# An antibody Fv against a Bacteroidota ABM domain-containing protein

The surface this antibody covers on its target, an ABM domain-containing protein from Bacteroidota, consists mainly of two helical stretches and an adjoining loop. Nonpolar side chains lie there among lysines and glutamates.

Target sequence: MLIRLVKMHFSADSVAKFKETFQAVQPKIAAFKGCSAVQLLQDNTNPDVFFTISHWEDEQHLEDYRQSPLFRETWAIVKPMFLSKAEAWSLLAP

Starting design: VH: QVQLVQSGAEVKKPGSSVKVSCKASGYTSTKTTWNWVRQAPGQGLEYLGIIITDNGYINYNEKFKGRVTITADKSTSTAYMELSSLRSEDTAVYYCARESEDDYKKGPGISVWGQGTMVTVSS VL: DVVMTQSPLSLPVTLGQPASISCRSSQSLDERLLSLLLYWFQQRPGQSPRRLIYQASNRDSGVPDRFSGSGSGTDFTLKISRVEAEDVGVYYCMQDIQGSATFGQGTKLEIK

Computed backbone of the complex, before any changes:
């Protein structure tokens, strides 16, 4: 199982719109083949910093999602809301 | 080729329950999104709800006020929709639907439909 | 709640002429997202629904190229460039947001 962690730092004015966007697409992301979990988390200290945690069967299933219209259009919508470059990690259990 | 085969027609009395089954065959994916839709005679399509089997996500159309229950059995590749406290207005064809294998890289969708199950509620 | 409003609800068309069906979403999300989650279905008499268009404008496999979909903002259109006898049936738009799909009322296309 592969865990994908994405850190995003939004402009304060964009946070409400980002949450709305994620709520709209979260079930569609969770429905992708090989996806077993999708979760949004907010930083305890900085309310403009968010993380997504998603669980994938393997790297190929994650890549298929990342090449999908769902990912590409969603990213195109949210990327202009960032204050800094998003960071991402693909993680395995030790 | 992916196919969805539903259980046969049912005649029910008001106040009873019905459970319709939908069996998938010919697919290679273990991830399943099961949608249920109904259509009263001469009427339009009405969404009932969804289950995503791998993460247990469930959502129901609010109109049914907790009367609908959707479940799935991964070992038999079968989903179920149960509607309780039946009324004459529940007379309809009930469809299951899910994405095809071709939808895998296009994103989740509703493209493969079962043949429908006629449920008649009458006294 | 999301409401999908179709127009017209009844569409008599002369064989070989164009047809156009409109659908409006009540959602206020970004239009790219509304398009991404917008579908068209055809239901011929006595049959299960068949998906024609996914993501507002993409034809499904085996759908004739006389069918086309487009959208702008909350307004979406299905066009048939030249109606054929096999096109008789009811057409539905659908939007799948938050894992809850909502269908339009349907447009009954008939040959007059």
């Amino acid at each position: 199982m592969l865990i994908r962690l994405v850190k995003m730092h939004f402009s304060a004015d964009s946070v409400a719109k980002f949450k709305e966007t994620f709520q709209a697409v979260q079930p569609k992301i969770a429905a992708f083949k090989g996806c077993s979990a999708v979760q949004l988390l907010q930083d305890n200290t900085n309310p403009d910093v968010f993380f997504t945690i998603s669980h994938w069967e393997d790297e190929q299933h994650l890549e298929d999602y990342r090449q999908s219209p769902l990912f590409r259009e969603t990213w195109a919508i949210v990327k202009p809301m960032f204050l800094s470059k998003a960071e991402a990690w693909s993680l395995l259990a030790p | 080729q992916v196919q969805l085969v539903q259980s046969g027609a049912e005649v029910k009395k008001p106040g009873s329950s019905v459970k319709v089954s939908c069996k998938a065959s010919g697919y290679t994916s273990t991830k399943t999104t099961w949608n249920w839709v109904r259509q009263a005679p001469g009427q339009g399509l009405e969404y009932l709800g969804i289950i995503i089997t791998d993460n247990g996500y469930i959502n129901y159309n609010e109109k049914f006020k907790g009367r609908v229950t959707i479940t799935a059995d991964k070992s038999t590749s079968t989903a179920y929709m149960e509607l309780s406290s039946l009324r004459s207005e529940d007379t309809a064809v009930y469809y299951c639907a899910r994405e095809s294998e071709d939808d895998y890289k296009k994103g989740p969708g509703i493209s493969v439909w079962g043949q429908g199950t006629m449920v008649t509620v009458s006294s | 709640d999301v409401v999908m409003t179709q127009s017209p609800l009844s569409l008599p068309v002369t064989l070989g002429q164009p047809a156009s069906i409109s659908c409006r979403s009540s959602q206020s999300l970004d239009e790219r997202l509304l398009s991404l989650l917008l579908y068209w279905f055809q239901q011929r008499p006595g049959q299960s629904p068949r998906r024609l268009i996914y993501q507002a404008s993409n034809r499904d496999s085996g759908v004739p190229d006389r069918f086309s979909g487009s959208g702008s903002g909350t307004d979406f259109t299905l066009k048939i460039s030249r109606v054929e006898a096999e096109d008789v049936g009811v057409y539905y738009c659908m939007q799948d947001i938050q894992g809850s799909a909502t269908f339009g009322q349907g447009t009954k296309l008939e040959i007059k």

Every structure and every effect on binding described here is computed rather than measured. Numbering is sequential along each chain. Antibody residues are marked VH or VL, and unmarked residues belong to the target.

At the start, VL lies across both helices, from Glu20 to Lys28 and from Pro69 to Ile77. VH covers the end of the first helix and the loop through Cys35.

## Trial 1: VH S29L, VH Y104T and VL D96A

VH Ser29 in CDR-H1 grazes Lys33, VH Tyr104 in CDR-H3 rests against it, and VL Asp96 in CDR-L3 forms a salt bridge with Lys28. With all three replaced, the design ranks far lower than the start. It cannot be placed reliably on the target. Losing the salt bridge is a plausible cause, though no mutation is isolated.

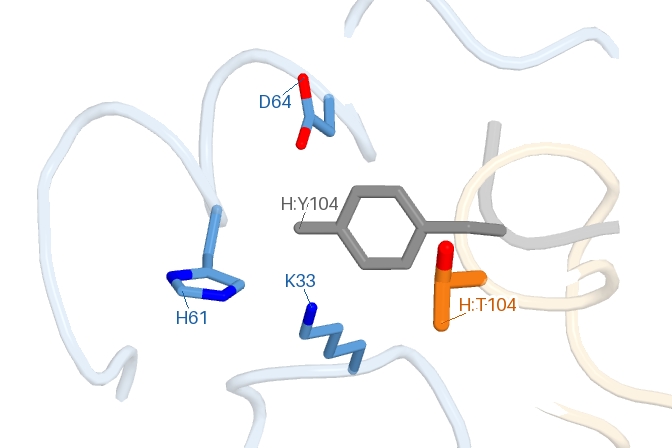
VH Y104T, with the old side chain in gray, the new one in orange, and target Lys33, His61 and Asp64 in blue. The close-ups each come from a single predicted structure, whose polar contacts are dashed; the text counts only contacts that most of the models share.

## Trial 2: VH P108I

VH Pro108 in CDR-H3 lies against Lys28, Ala31 and Phe32, and its backbone hydrogen-bonds to Lys28. Isoleucine here is predicted to be harmful. No dependable pose emerges, perhaps because a side chain branching so near the backbone fits this loop poorly.

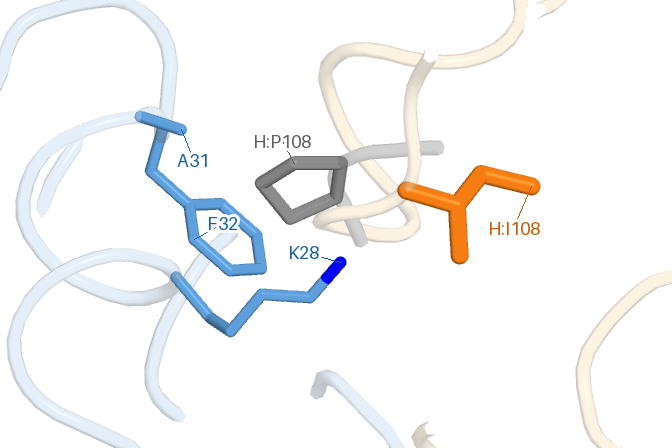
VH P108I beside target Lys28, Ala31 and Phe32.

## Trial 3: VH I52E, VH K105G and VL S28R

VH Ile52 in CDR-H2 touches Ala31, while VH Lys105 in CDR-H3 and VL Ser28 in CDR-L1 skim Pro69 and Glu20, respectively. The modelled interaction gets much weaker with these mutations, and its geometry is uncertain. Glutamate may be costly beside alanine's methyl group, and glycine may loosen CDR-H3.

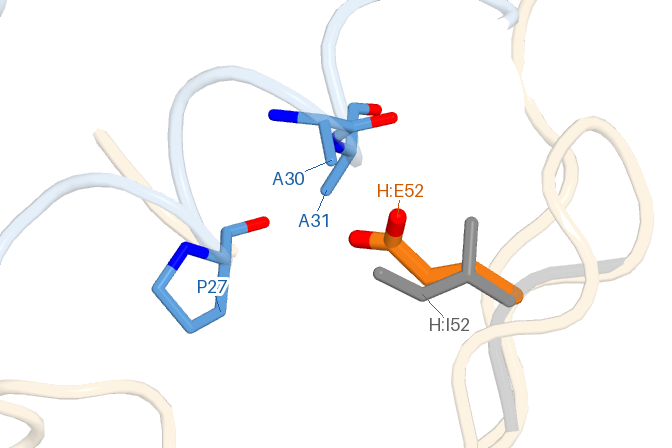
VH I52E, laid onto the earlier design's pose, with target Pro27, Ala30 and Ala31.

## Trial 4: VH T28D, VL R32F and VL G99V

VH Thr28 in CDR-H1 has no lasting contact, VL Arg32 in CDR-L1 leans on Ile77, and VL Gly99 in CDR-L3 just reaches Pro27. The variant underperforms badly in silico. Without a trustworthy pose, the contacts cannot say why.

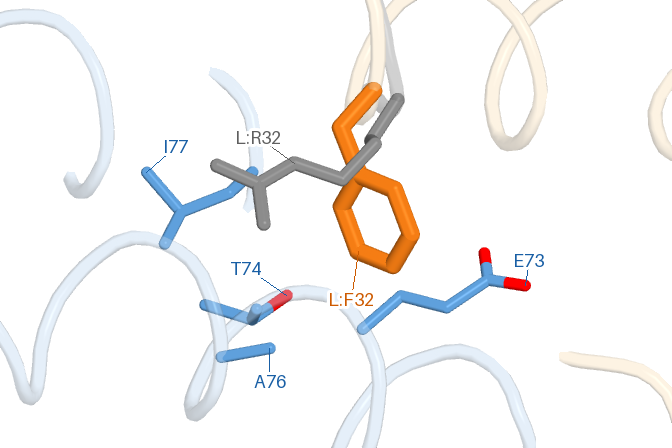
VL R32F near target Glu73, Thr74, Ala76 and Ile77.

## Trial 5: VH P108T, VL L36W and VL G99Q

VL Leu36 in CDR-L1 sits against Pro69, Leu70 and Glu73. It changes along with VH Pro108, which meets Lys28, Ala31 and Phe32, and VL Gly99, near Pro27. The combination is predicted to diminish binding sharply. No clear binding mode results. Tryptophan may be too bulky, and threonine shares isoleucine's branching, but their effects cannot be separated.

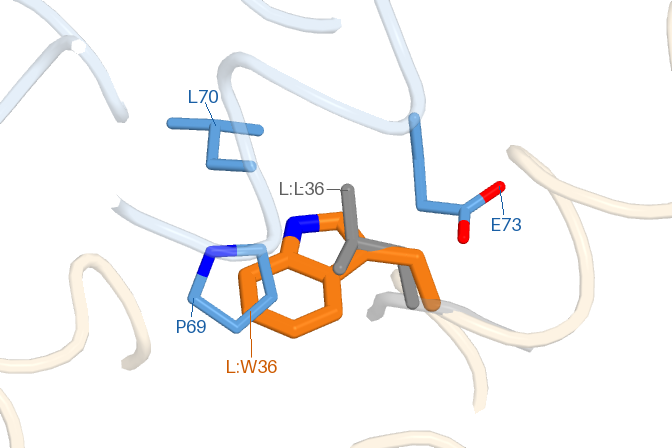
VL L36W with target Pro69, Leu70 and Glu73.

## Trial 6: VL L37F

VL Leu37 in CDR-L1 contacts Lys28. With phenylalanine in its place, the design ranks higher and becomes the best design so far. The ring keeps Lys28 and also reaches Val25 and Leu70, probably filling nonpolar space between the helices. Elsewhere, VH Glu101 gains a salt bridge with Lys33, and VH Pro108 stops resting against Lys28.

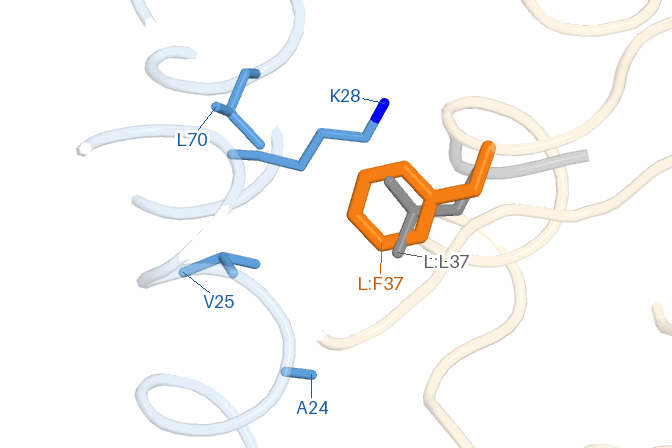
VL L37F among target Ala24, Val25, Lys28 and Leu70.

## Trial 7: VH G107L, VL L33Y and VL Y39F

VH Gly107 in CDR-H3 brushes Phe32. In CDR-L1, VL Leu33 now touches Val25 and Ile77, and VL Tyr39 hydrogen-bonds to Lys28. Mutating the three is predicted to be very harmful.

VH Leu107 reaches Phe32 and Leu70, and VL Tyr33 spreads across both helices and hydrogen-bonds to Thr74. However, Lys28 loses its hydrogen bonds to VL Tyr39 and VH Pro108, while gaining one to the VL Asp96 backbone. Disturbing this lysine's partners may cost more than the added packing returns.

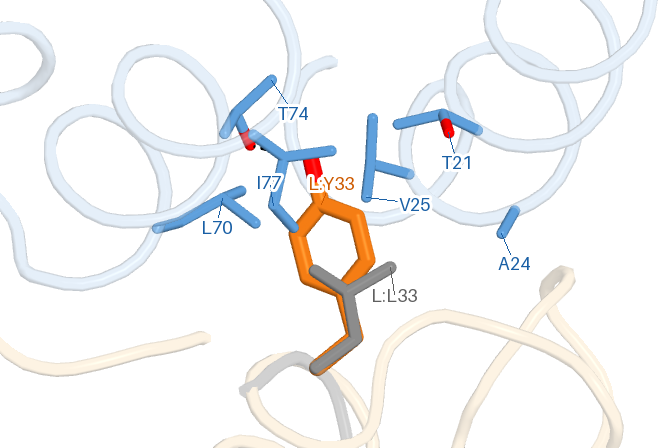
VL L33Y with target Thr21, Val25, Leu70, Thr74 and Ile77.

## Trial 8: VH Y104R, VH P108S and VL S100Q

VH Tyr104 lies against Lys33 and Asp64. VH Pro108 touches Ala31 and Phe32 and bonds to Lys28, while VL Ser100 in CDR-L3 has no regular partner. This variant outperforms the best design so far in silico, and all three mutations are carried forward.

VH Arg104 hydrogen-bonds to the backbone of Ala31 and pairs backbone to backbone with Lys33, which VH Lys105 now touches too. VH Ser108 only grazes Lys28, and VH Lys31 loses its bonds to Ala30 and Cys35. The new bonds from CDR-H3 may outweigh those losses, though the credit belongs to the set.

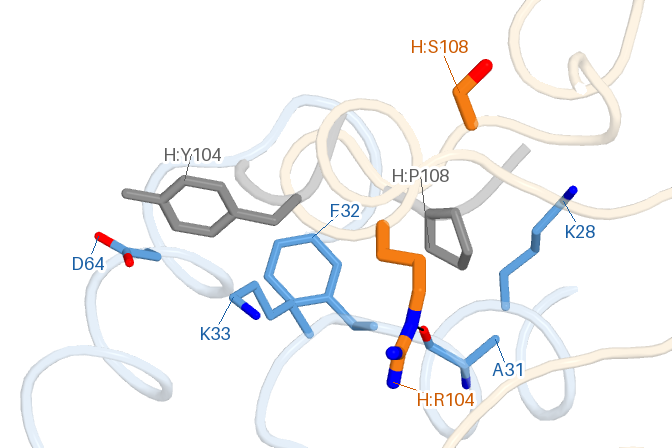
VH Y104R and VH P108S with target Lys28, Ala31, Phe32, Lys33 and Asp64.

## Trial 9: VH R104K, VH K105D and VH S111D

Within CDR-H3, VH Arg104 bonds to Ala31 and Lys33, VH Lys105 touches Lys33, and VH Ser111 has no persistent contact. After these substitutions, the modelled interaction gets weaker. VH Lys104 and VH Asp111 do not engage the target, VH Asp105 shifts to Pro69, and VH Lys31 regains its backbone bonds. Positive charge alone apparently does not preserve the arginine's hold, at least beside these new aspartates.

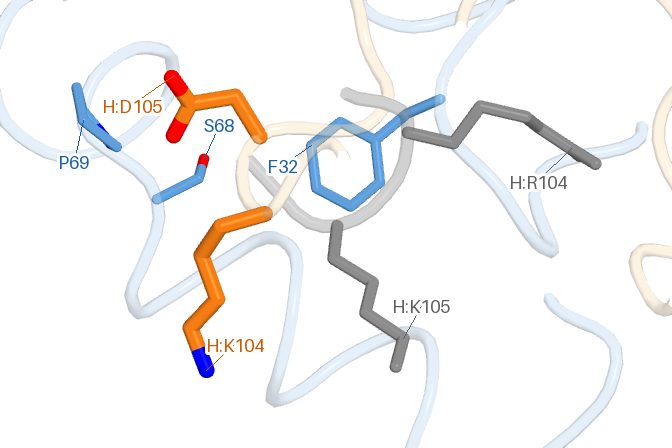
VH R104K and VH K105D, with the old binder laid onto the new pose, near target Phe32, Ser68 and Pro69.

## Trial 10: VH K105S, VL L36V and VL F37L

VH Lys105 contacts Lys33, VL Leu36 covers Pro69, Leu70 and Glu73, and VL Phe37 now meets Ala24, Val25 and Lys28. Shrinking all three gives a design that ranks far lower. Its placement is unresolved, possibly because too much packing disappears at once.

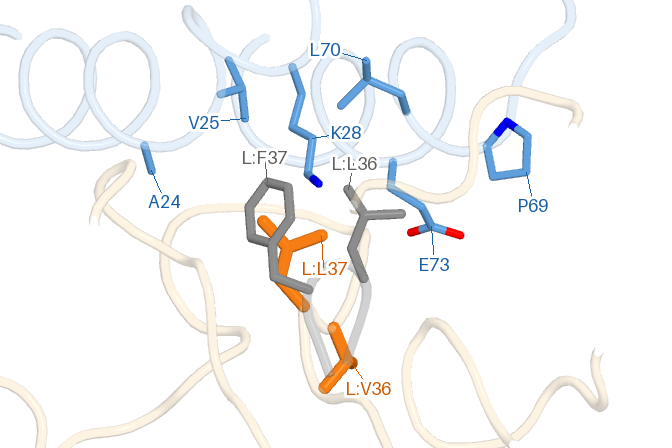
VL F37L and VL L36V, laid onto the earlier design's pose, with target Ala24, Val25, Lys28, Pro69, Leu70 and Glu73.

## Trial 11: VH N55S, VH Y57F and VH G109Y

In CDR-H2, VH Asn55 skims Ala30 and Ser36, and VH Tyr57 rests on Pro27. VH Gly109 in CDR-H3 lightly touches Lys28. These mutations are predicted to diminish binding greatly.

The two CDR-H2 replacements keep the same contacts, whereas VH Tyr109 presses against Lys28 and Ala31 and bonds to the Lys28 backbone. These contacts do not explain the decline, though replacing glycine could strain the loop.

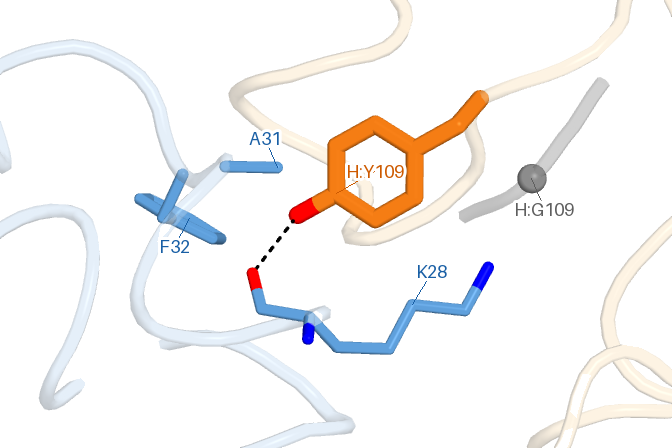
VH G109Y beside target Lys28, Ala31 and Phe32.

## Trial 12: VL D30Q

VL Asp30 in CDR-L1 touches Ile77. The longer, neutral glutamine underperforms in silico. It keeps Ile77 and adds Lys17, so lost contact is not an evident cause. Aspartate's charge or short reach may suit this loop better.

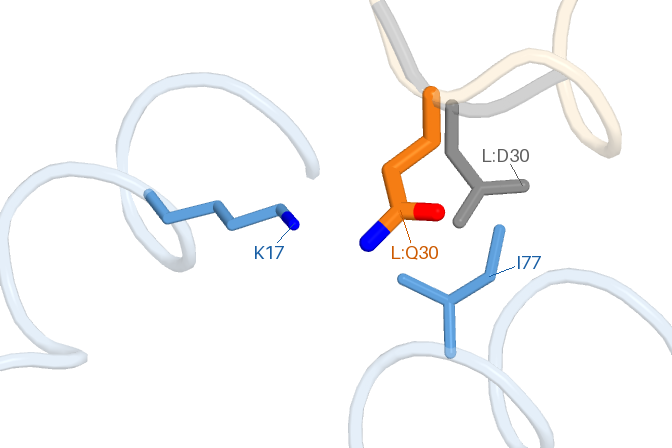
VL D30Q with target Lys17 and Ile77.

## Trial 13: VH E99I, VH K105E and VL I97L

VH Glu99 in CDR-H3 has no stable contact, VH Lys105 lies along Lys33, and VL Ile97 in CDR-L3 sits on Ala24. The mutated design ranks lower. VH Glu105 forms a salt bridge with Lys33, but VH Ile99 scarcely reaches Ala31 and VL Leu97 eases off Ala24. VL Arg32 trades Ile77 for Glu73, and VL Leu33 leaves Thr21. Looser VL packing may outweigh the new charge pair.

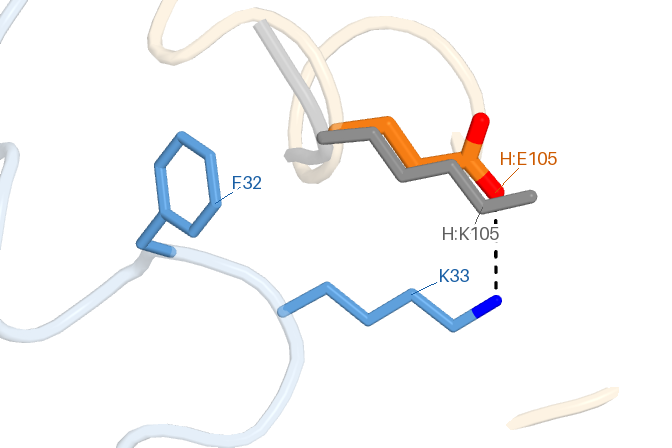
VH K105E next to target Phe32 and Lys33.

## Trial 14: VH K31T, VL R32K and VL L33E

VH Lys31 in CDR-H1 now forms a salt bridge with target Glu57. VL Arg32 and VL Leu33 both contact Ile77, and the leucine also meets Thr21. Replacing them is predicted to be severely harmful. The complex has no reliable arrangement. A carboxylate facing nonpolar Ile77 is one likely burden, and the lost salt bridge another.

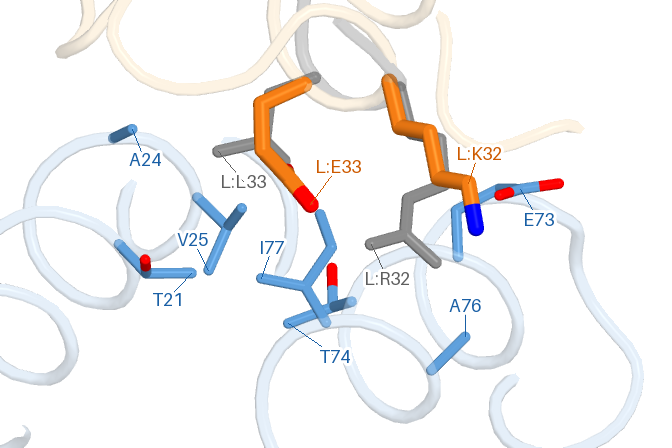
VL L33E and VL R32K, laid onto the earlier design's pose, near target Thr21, Val25, Glu73 and Ile77.

## Trial 15: VL F37L

VL Phe37, against Ala24, Val25 and Lys28, returns to leucine with nothing else changed. The modelled interaction gets far weaker. Leucine retains only Lys28, supporting the inference that the ring's reach onto nonpolar surface matters. This mutation could also account for much of the loss in trial 10.

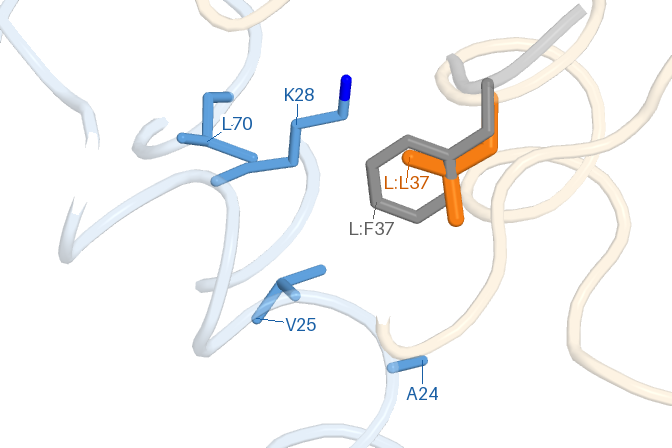
VL F37L among target Ala24, Val25, Lys28 and Leu70.

## Trial 16: VH D54N, VH E99P and VL S35R

VH Asp54 in CDR-H2 makes glancing contact with Ala30, Cys35 and Ser36. Neither VH Glu99 nor VL Ser35 in CDR-L1 consistently meets the target. Together the mutations are predicted to boost binding, and all are kept.

VH Asn54 hydrogen-bonds to the backbones of Ala30, Phe32 and Cys35 and nestles against Ala30 and Ala31. VH Thr33 and VH Ile52 also close onto Ala31, although VH Arg104 loses its bond there. Unlike aspartate, asparagine can donate hydrogen bonds to backbone carbonyls, which plausibly explains the gain. VH Pro99 and VL Arg35 stay off the target but may contribute indirectly.

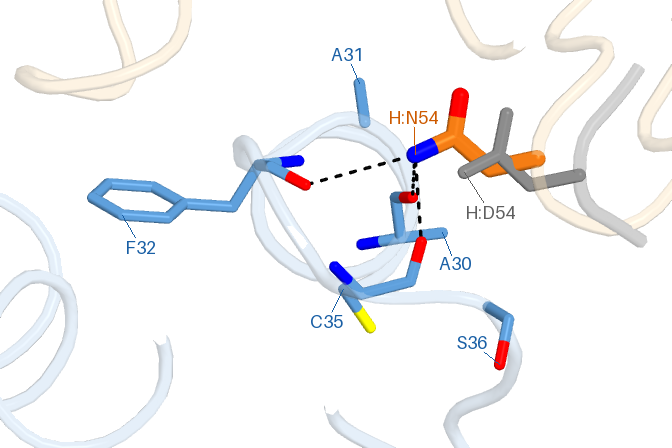
VH D54N with target Ala30, Ala31, Phe32, Cys35 and Ser36.

## The resulting design

The best design overall comes from trial 16 and carries VH D54N, E99P, Y104R and P108S with VL S35R, L37F and S100Q. It ranks far higher than the start, and its interface is predicted with confidence.

Final design: VH: QVQLVQSGAEVKKPGSSVKVSCKASGYTSTKTTWNWVRQAPGQGLEYLGIIITNNGYINYNEKFKGRVTITADKSTSTAYMELSSLRSEDTAVYYCARPSEDDRKKGSGISVWGQGTMVTVSS VL: DVVMTQSPLSLPVTLGQPASISCRSSQSLDERLLRLFLYWFQQRPGQSPRRLIYQASNRDSGVPDRFSGSGSGTDFTLKISRVEAEDVGVYYCMQDIQGQATFGQGTKLEIK

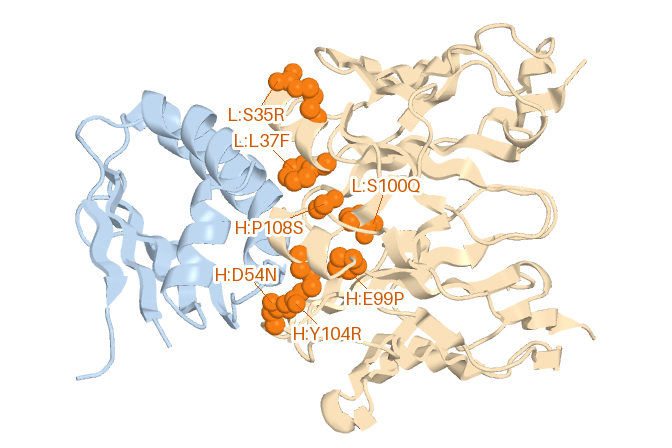
The whole final complex, with the target in pale blue, the binder in pale orange, and side chains that differ from the start as orange spheres.

## What this target wants from a binder

The predictions most clearly favor phenylalanine over leucine at VL 37, against Val25 and Lys28, a preference tested alone in both directions. They also favor aspartate over glutamine at VL 30. Nearby, the favored design keeps leucines at VL 33 and VL 36 and isoleucine at VL 97 on the helices' nonpolar surface. It meets Lys28 with a carboxylate at VL 96 and a tyrosine hydroxyl at VL 39.

Along Ala30 to Cys35, the predictions favor hydrogen bonds to the target backbone, supplied by VH Asn54 and VH Arg104, although both arrive with other mutations. VH Glu101 provides the countercharge for Lys33.

The models disfavor isoleucine at VH 108, and possibly threonine, while accepting serine. Evidence from combined mutations also argues against acids at VH 52 or VL 33, bulky replacements for the CDR-H3 glycines, and removing the side chains that bond to Lys28. Extra contacts alone are a poor guide, since several variants gain them and still rank lower.